Reading a nanobody interface with a DUF7662 domain, edit by edit

The target is a DUF7662 domain-containing protein from Alphaproteobacteria: MSAPRYARLRAYLAGLEGDPATLTFETIEEIVGGELPEAARADEDWWSNEPGQIVRRQTEGWLDAGYIVADVDLERGVARFVED

The starting binder is a nanobody of 123 residues: QVQLVETGGGLVQAGGSLRLSCVASGGTLDTYIVGWFRQAPGKERDFVAGIVLRSGSTYYQDSVKGRFTISRDNAKNTVYLQMNSLKPEDTAVYYCKAVDRGRGSLLSTGGVWGRGTLVTVSS

The two are predicted to dock like this:
């Protein structure tokens, strides 16, 4: 990960000690210190937990904290993180 | 292919309890998120509760938190919904859904649904 912003999300989730978190996109932007990319707001696959053939830098923000995205609601701009 | 069957629905008085079961067959659910949804007549299907089967982590819609408990028995390939302090507004057909957590989330269009089981809460 070349962007420290997702390290901030990782630290936030690690601080929850396993508790689930339902976060608006606005709150996630406050945590990471910047705007989410357009893909995060338009494409639910951006939030995918699957590593696939390409490592996704944003997944380090939750997978490395031991979390997964359980839900994303693009219309309401909300993502739910739960411990894996 | 994984298939899901719900059981345990029925008629119960307000304030009562029911336990629903979602039994999976045709595969294991260890990489899955499983959730319960409900649909009252004429309404959209709503999320109720979810569980990550690998970790056992659970989460709930606010309106059922403290009254409903989702749990698992991995040896029986079964997910449960214990519903306590039931209210007439809990009346709905309850569905379980399973999705592989690497490929989607409970709100995605993919995944596998059960057939549903009717819960009726009388006043």
């Amino acid at each position: 990960m070349s962007a420290p912003r997702y390290a901030r999300l990782r630290a936030y989730l690690a601080g929850l000690e396993g508790d689930p978190a339902t976060l608006t996109f606005e709150t996630i932007e406050e945590i990471v210190g910047g705007e989410l990319p357009e893909a995060a707001r338009a494409d639910e696959d951006w939030w995918s937990n699957e590593p696939g053939q390409i490592v996704r830098r944003q997944t380090e923000g939750w997978l490395d904290a031991g979390y997964i995205v359980a839900d994303v609601d693009l219309e309401r701009g909300v993502a739910r993180f739960v411990e894996d | 292919q994984v298939q899901l069957v719900e059981t345990g629905g029925g008629l119960v008085q307000a304030g009562g309890s029911l336990r629903l079961s979602c039994v999976a067959s045709g595969g294991t659910l260890d990489t899955y998120i499983v959730g319960w949804f409900r649909q009252a007549p004429g309404k959209e299907r709503d999320f109720v509760a979810g569980i990550v089967l690998r970790s056992g982590s659970t989460y709930y819609q606010d309106s059922v938190k403290g009254r409903f408990t989702i749990s698992r028995d991995n040896a029986k390939n079964t997910v449960y919904l214990q519903m306590n302090s039931l209210k007439p507004e809990d009346t709905a057909v309850y569905y379980c859904k399973a999705v592989d957590r690497g490929r989607g989330s409970l709100l995605s269009t993919g995944g596998v649904w059960g057939r549903g089981t009717l819960v009726t809460v009388s006043s």

Numbering runs sequentially along each chain, not by an antibody scheme. The site spans the target's strand residues Ile68 to Asp73 and Arg80 to Glu83, its terminal Asp84, and the loop from Ser48 to Glu50. The binder reaches it through CDR1 (position 33), CDR2 (52 to 59) and CDR3 (101 to 107). Every structure here is modelled, and every verdict on binding is a prediction drawn from that model, not a measurement. Each step edits the incumbent, the best design so far.

The first step changes Gly102 to Glu and Ser105 to Asp. The glycine's backbone bonds to the target's Ser48 and Glu50, and the serine rests on its Asp71. Is this variant predicted to be the better binder? No, it is predicted to be far worse, with no reliable pose. Both new carboxylates would face acidic residues, so repulsion is a likely cause.

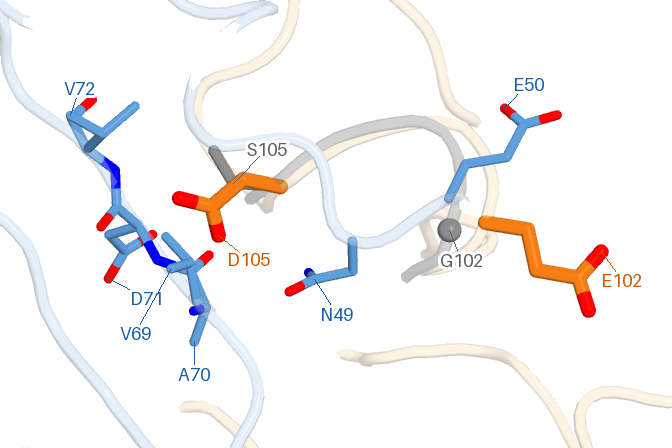
Gly102 to Glu and Ser105 to Asp, laid onto the earlier pose near the target's Glu50 and Asp71, with old side chains gray, new ones orange and target residues blue. In every panel, a dashed line is a polar contact in that particular model; only those that persist from model to model count as bonds in the text.

Next come Arg54 to Asn and Ser55 to Tyr. The arginine forms a salt bridge with the target's Asp84, while the serine touches Asp84 and bonds to the backbone of Glu83. How does the variant's predicted binding compare with the incumbent's? It is weaker, and the model cannot place the binder confidently. Lost charge or added bulk could be responsible.

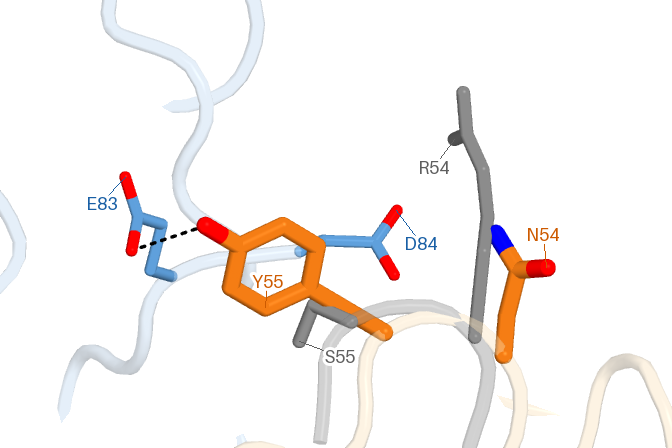
Arg54 to Asn and Ser55 to Tyr beside the target's Glu83 and Asp84.

Now Ser55 goes to Arg and Tyr59 to Ala. The serine holds that same backbone, and the tyrosine lies across the target's Ala70, Arg80 and Val82. Does this pair favour predicted binding? It strongly disfavours it, leaving no dependable pose. Arginine may not fit despite its complementary charge, and alanine would cover little of the strands.

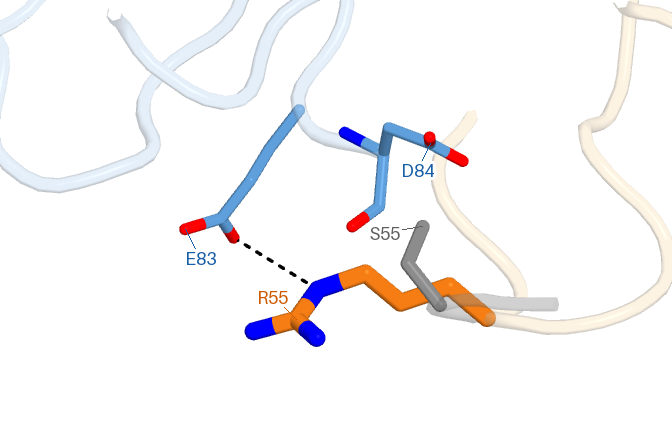
Ser55 to Arg beside the target's Glu83 and Asp84.

Val52 sits against the target's Ile68, Val82 and Asp84. Is changing Val52 to Phe predicted to give a better binder? No, it is predicted to be far worse, and its placement is uncertain. The ring may be hard to accommodate with the loops as they stand.

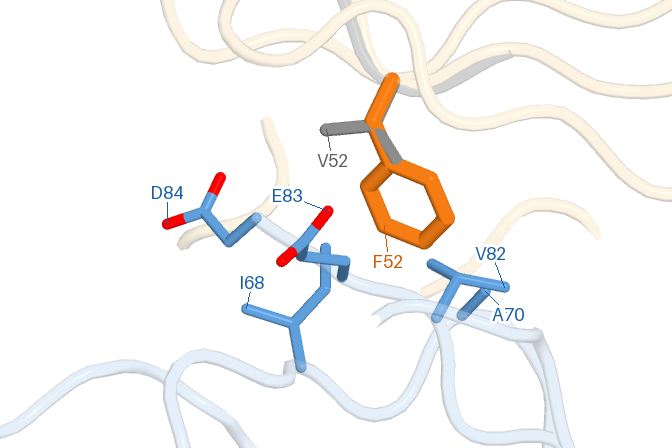
Val52 to Phe, laid onto the earlier pose near the target's Ile68, Val82 and Asp84.

The next edits are Ser105 to His and Leu107 to Ser. Both old residues touch the target's Asp71, and the leucine also meets Asp73. How does this variant compare with the incumbent? It is predicted to bind much more tightly, and becomes the incumbent. His105 nestles against the target's Trp47 and Val69 through Val72, bonding to Glu44 and the Trp47 backbone. Ser107 bonds to Asp71 and the Val72 backbone, though the binder's Gly102 lets go of Glu50. Filling a recess and replacing a greasy group beside carboxylates probably both help, but their shares are unknown.

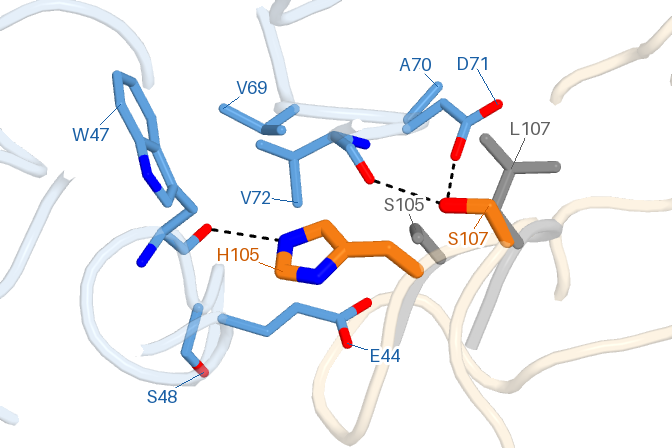
Ser105 to His and Leu107 to Ser among the target's Glu44, Trp47, Asp71 and Val72.

Ser108, further along CDR3, only grazes the target's Glu44. Does changing Ser108 to Lys favour predicted binding? It disfavours it. Lysine stays just as peripheral and forms no salt bridge; the contacts do not explain the decline.

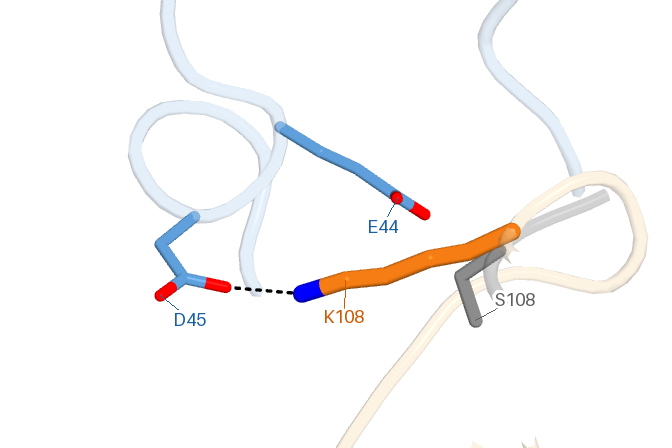
Ser108 to Lys near the target's Glu44 and Asp45.

Consider Arg54 to Asp with Ser57 to Leu. The arginine now only brushes the target's Asp84, while the serine bonds to the Glu83 backbone. Is this variant predicted to be better? No, it is predicted to be worse. Asp54 finds no lasting partner, Leu57 trades the bond for contact with Val82, and the binder's Ile33 and Val52 leave Ile68. The missing hydroxyl and an acid near Asp84 are both plausible costs.

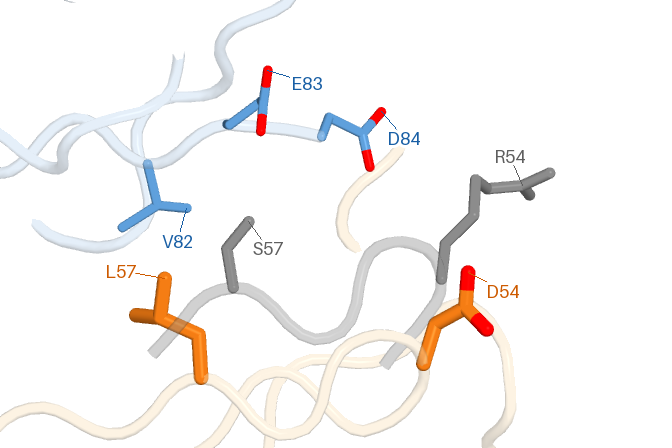
Arg54 to Asp and Ser57 to Leu near the target's Val82, Glu83 and Asp84.

This step changes Ile33 to Phe and Tyr59 to Asn. The isoleucine touches the target's Ile68 and Ala70, and the tyrosine covers Ala70, Arg80 and Val82. How does predicted binding compare with the incumbent's? It is much weaker. The binder adopts a different pose, with Phe33 also reaching Val82 and Asn59 retaining only Val82. The larger ring may push the binder out of register, though neither edit is tested alone.

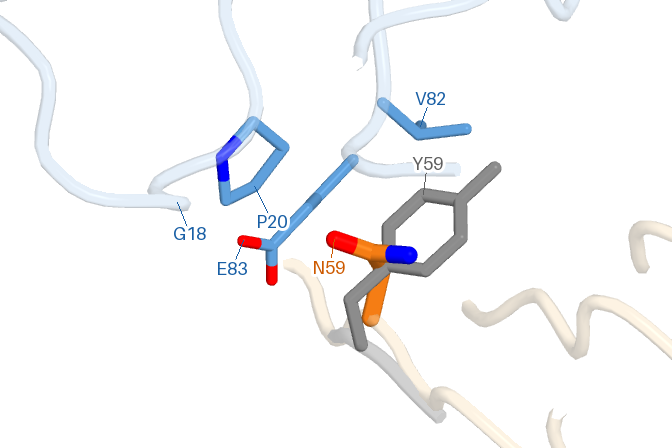
Tyr59 to Asn near the target's Pro20 and Val82, with the old binder laid onto the new pose.

Back at the target's acidic tail, Arg54 goes to His and Ser57 to Lys, replacing a faint touch on Asp84 and a bond to the Glu83 backbone. Do these edits favour predicted binding? They disfavour it. His54 leans on Asp84 and Lys57 forms a salt bridge with Glu83, while the binder's His105 rearranges its bonds. An exposed ion pair may be worth less than the serine's short link to the backbone.

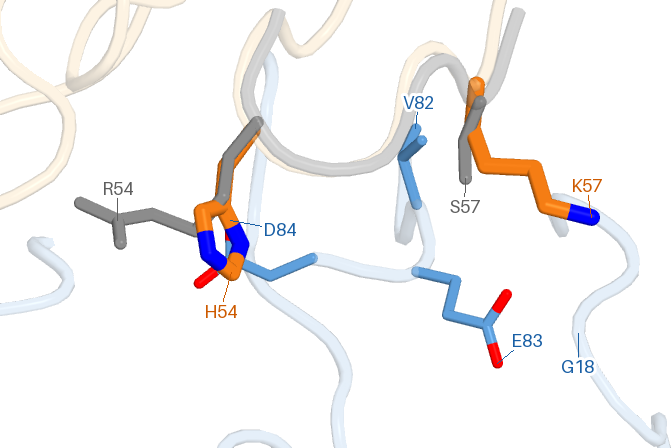
Arg54 to His and Ser57 to Lys beside the target's Glu83 and Asp84.

Take Tyr59 to Leu with Ser107 to Gln. The tyrosine spans the target's Ala70, Arg80 and Val82, and the serine bonds to Asp71 and Val72. Is this predicted to be the better binder? No, it is predicted to be worse. Leu59 misses Val82, and Gln107 keeps a bond to Asp71 but none to Val72. Glutamine may be too long for the serine's close fit.

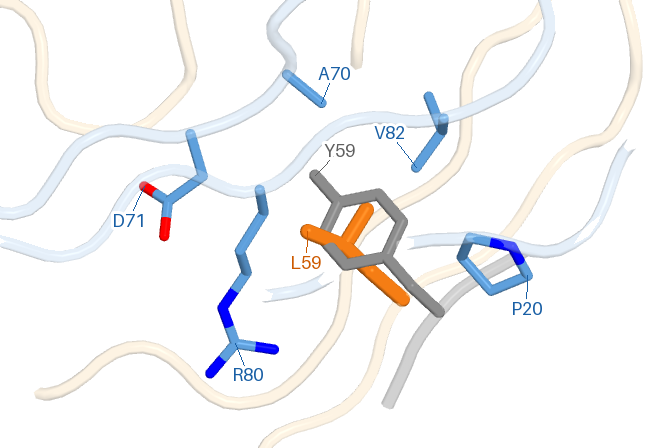
Tyr59 to Leu near the target's Ala70, Arg80 and Val82.

Then come Ser55 to Thr and Ser107 to Asn, replacing serines bonded to the target's Glu83 backbone and to Asp71 and Val72, respectively. How does this variant compare with the incumbent? It is expected to bind more weakly. Thr55 preserves the serine's contacts, while Asn107 keeps the Val72 bond but loses those to Asp71. That loss could matter, although the threonine is not cleared.

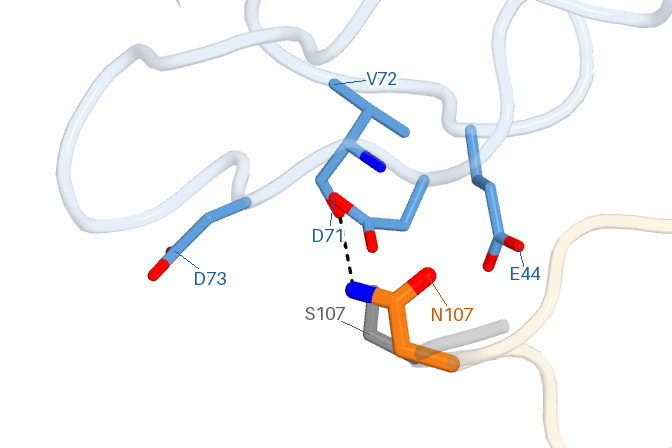
Ser107 to Asn beside the target's Asp71 and Val72.

Tyr59 still covers the target's Ala70, Arg80 and Val82. Does changing Tyr59 to Lys alone favour predicted binding? It strongly disfavours it, and no trustworthy pose emerges. A positive charge probably sits badly between Arg80 and nonpolar neighbours.

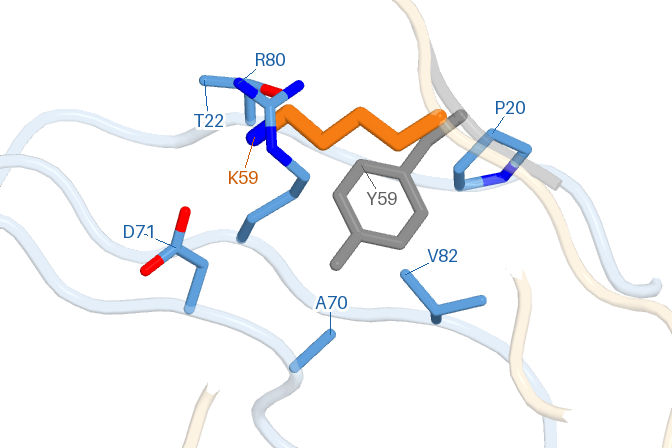
Tyr59 to Lys, laid onto the earlier pose near the target's Ala70, Arg80 and Val82.

Now Ser57 goes to Phe and His105 to Tyr. The serine bonds to the target's Glu83 backbone, and the histidine fills the recess by Glu44 and Trp47. Is this variant predicted to be better? No, it is predicted to be worse. Phe57 lies on Pro20 and Val82, while Tyr105 stays by Trp47 but loses Val69 and Ala70. Neither retains its predecessor's hydrogen bonding, which the extra bulk apparently cannot replace.

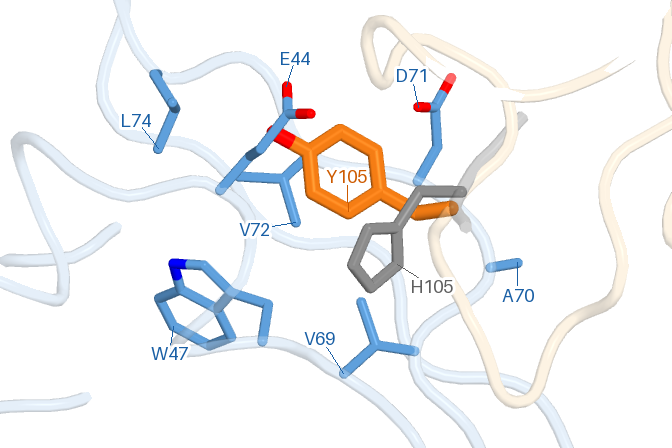
His105 to Tyr among the target's Glu44, Trp47, Asp71 and Val72.

The next pair is Ser57 to Pro and Leu106 to His. The serine holds the target's Glu83, and the leucine pairs backbone to backbone with Ala70. How does predicted binding compare with the incumbent's? It is far weaker, without a credible pose. Proline removes hydrogen bond donors and restricts the loop, while histidine might disturb the backbone pairing.

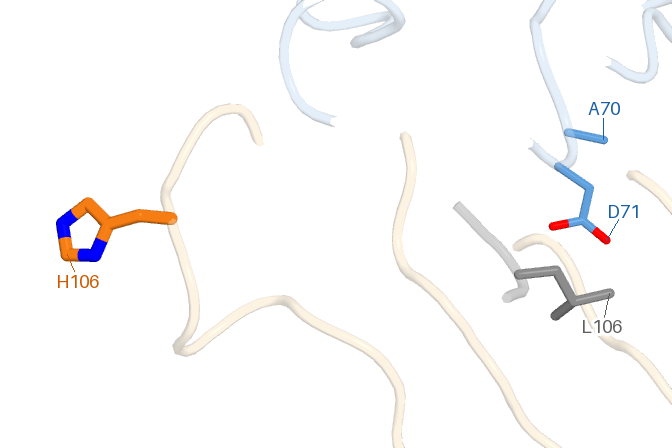
Leu106 to His, laid onto the earlier pose beside the target's Ala70 and Asp71.

In CDR1, Ile33 rests on the target's Ile68 and Ala70. Does changing Ile33 to Pro favour predicted binding? It strongly disfavours it. Proline scarcely reaches Ala70, and the binder's Val52, Ser57 and Arg101 also shed contacts. Isoleucine seems to provide nonpolar packing that steadies the surrounding loops.

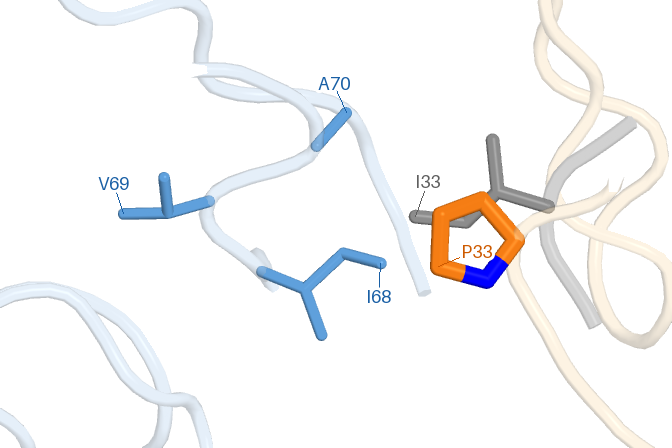
Ile33 to Pro near the target's Ile68 and Ala70.

This step combines Val52 to Phe with Leu53 to Val. The valine touches the target's Ile68, Val82 and Asp84, while the leucine has no stable target contact. Is this predicted to be the better binder? Yes, it is predicted to be better, and both edits are carried forward. Phe52 meets Ile68 and Asp84, the binder's Ser57 picks up Val82, and Val53 stays clear of the target. Since Phe52 alone did badly earlier, its smaller neighbour or the revised CDR3 may be making room for it.

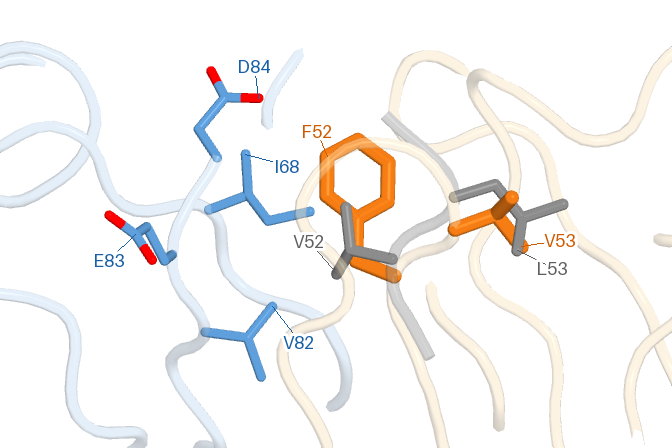
Val52 to Phe and Leu53 to Val near the target's Ile68, Val82 and Asp84.

Next are Arg101 to His and Gly102 to Arg. The arginine contacts the target's Asn49 and Ile68 and forms a salt bridge with Asp84; the glycine hardly touches Glu50. How does this variant compare with the incumbent? It is predicted to bind about equally, so the incumbent stays. His101 keeps Asn49 and Ile68, and Arg102 only skims the target. The binder's Arg54 takes over the bridge to Asp84, perhaps compensating.

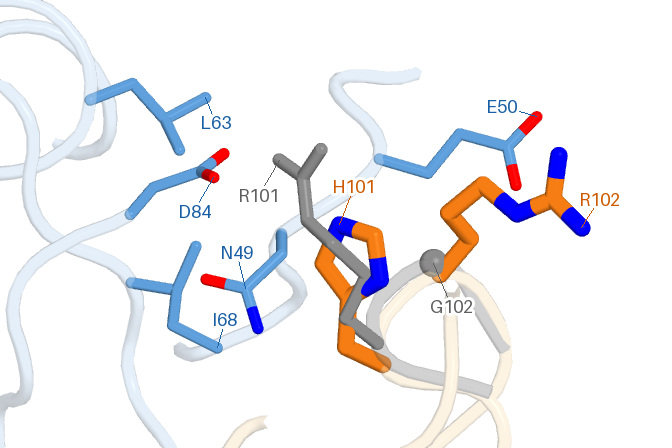
Arg101 to His and Gly102 to Arg near the target's Asn49, Glu50, Ile68 and Asp84.

Ser55 now lies against the target's Glu83 and bonds to its backbone. Does changing Ser55 to Thr alone favour predicted binding? It strongly disfavours it. Threonine makes only glancing contact, and the binder's Ser57 loses Glu83 too. The added methyl group seems to crowd this version of the loop, although threonine kept its bond in the earlier background.

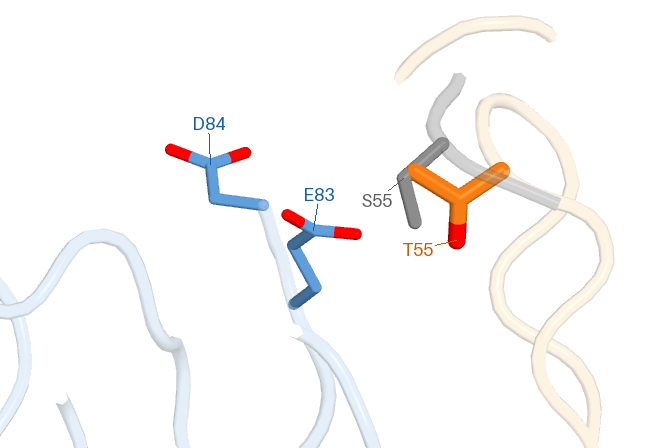
Ser55 to Thr beside the target's Glu83 and Asp84.

Tyr59 remains on the target's Ala70, Arg80 and Val82. Is changing Tyr59 to Thr predicted to give a better binder? Yes, it is predicted to be better, and becomes the incumbent. Thr59 keeps Arg80 and Val82 and bonds to the target's Thr22. The binder's framework residue Phe47 reaches Asp71, and its Asp46 bridges to Arg76, albeit near the like-charged Asp73. Some CDR3 hydrogen bonds disappear. Threonine's compact blend of hydroxyl and methyl may let the framework approach while keeping the strands covered.

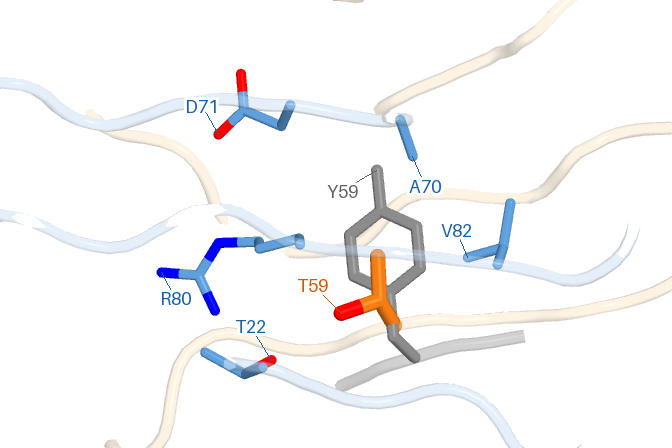
Tyr59 to Thr among the target's Thr22, Arg80 and Val82.

The best design overall carries Val52 to Phe, Leu53 to Val, Tyr59 to Thr, Ser105 to His and Leu107 to Ser. It has a confidently modelled interface and is predicted to bind far better than the start: QVQLVETGGGLVQAGGSLRLSCVASGGTLDTYIVGWFRQAPGKERDFVAGIFVRSGSTTYQDSVKGRFTISRDNAKNTVYLQMNSLKPEDTAVYYCKAVDRGRGHLSSTGGVWGRGTLVTVSS

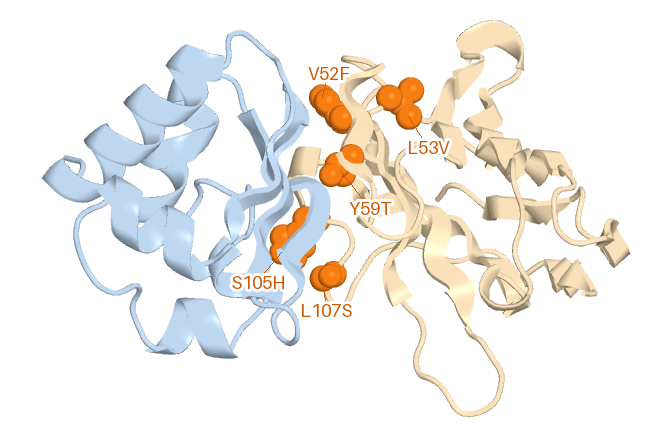
The whole final complex, with the target pale blue, the binder pale orange and the changed side chains as orange spheres.

For this target, the predictions favour a CDR3 that follows the strand from Ala70 to Val72, with binder His105 in the recess by Trp47, Leu106 pairing through its backbone, and a small hydroxyl at 107 beside Asp71. They favour nonpolar cover for the target's Ile68 from binder Ile33 and Phe52, the latter only as tested alongside Val53 and the revised CDR3. Binder positions 55 and 57 do best as serines bonded to the Glu83 backbone, position 59 suits threonine, and an arginine within reach of Asp84 appears useful.

The predictions discourage proline at binder position 33, lysine at 59 or 108, and larger replacements for the bonding serines. On evidence from paired edits, they also discourage acids facing the target's carboxylates. Acidic as this surface is, no added positive charge improves predicted binding, and close fit appears to count for more.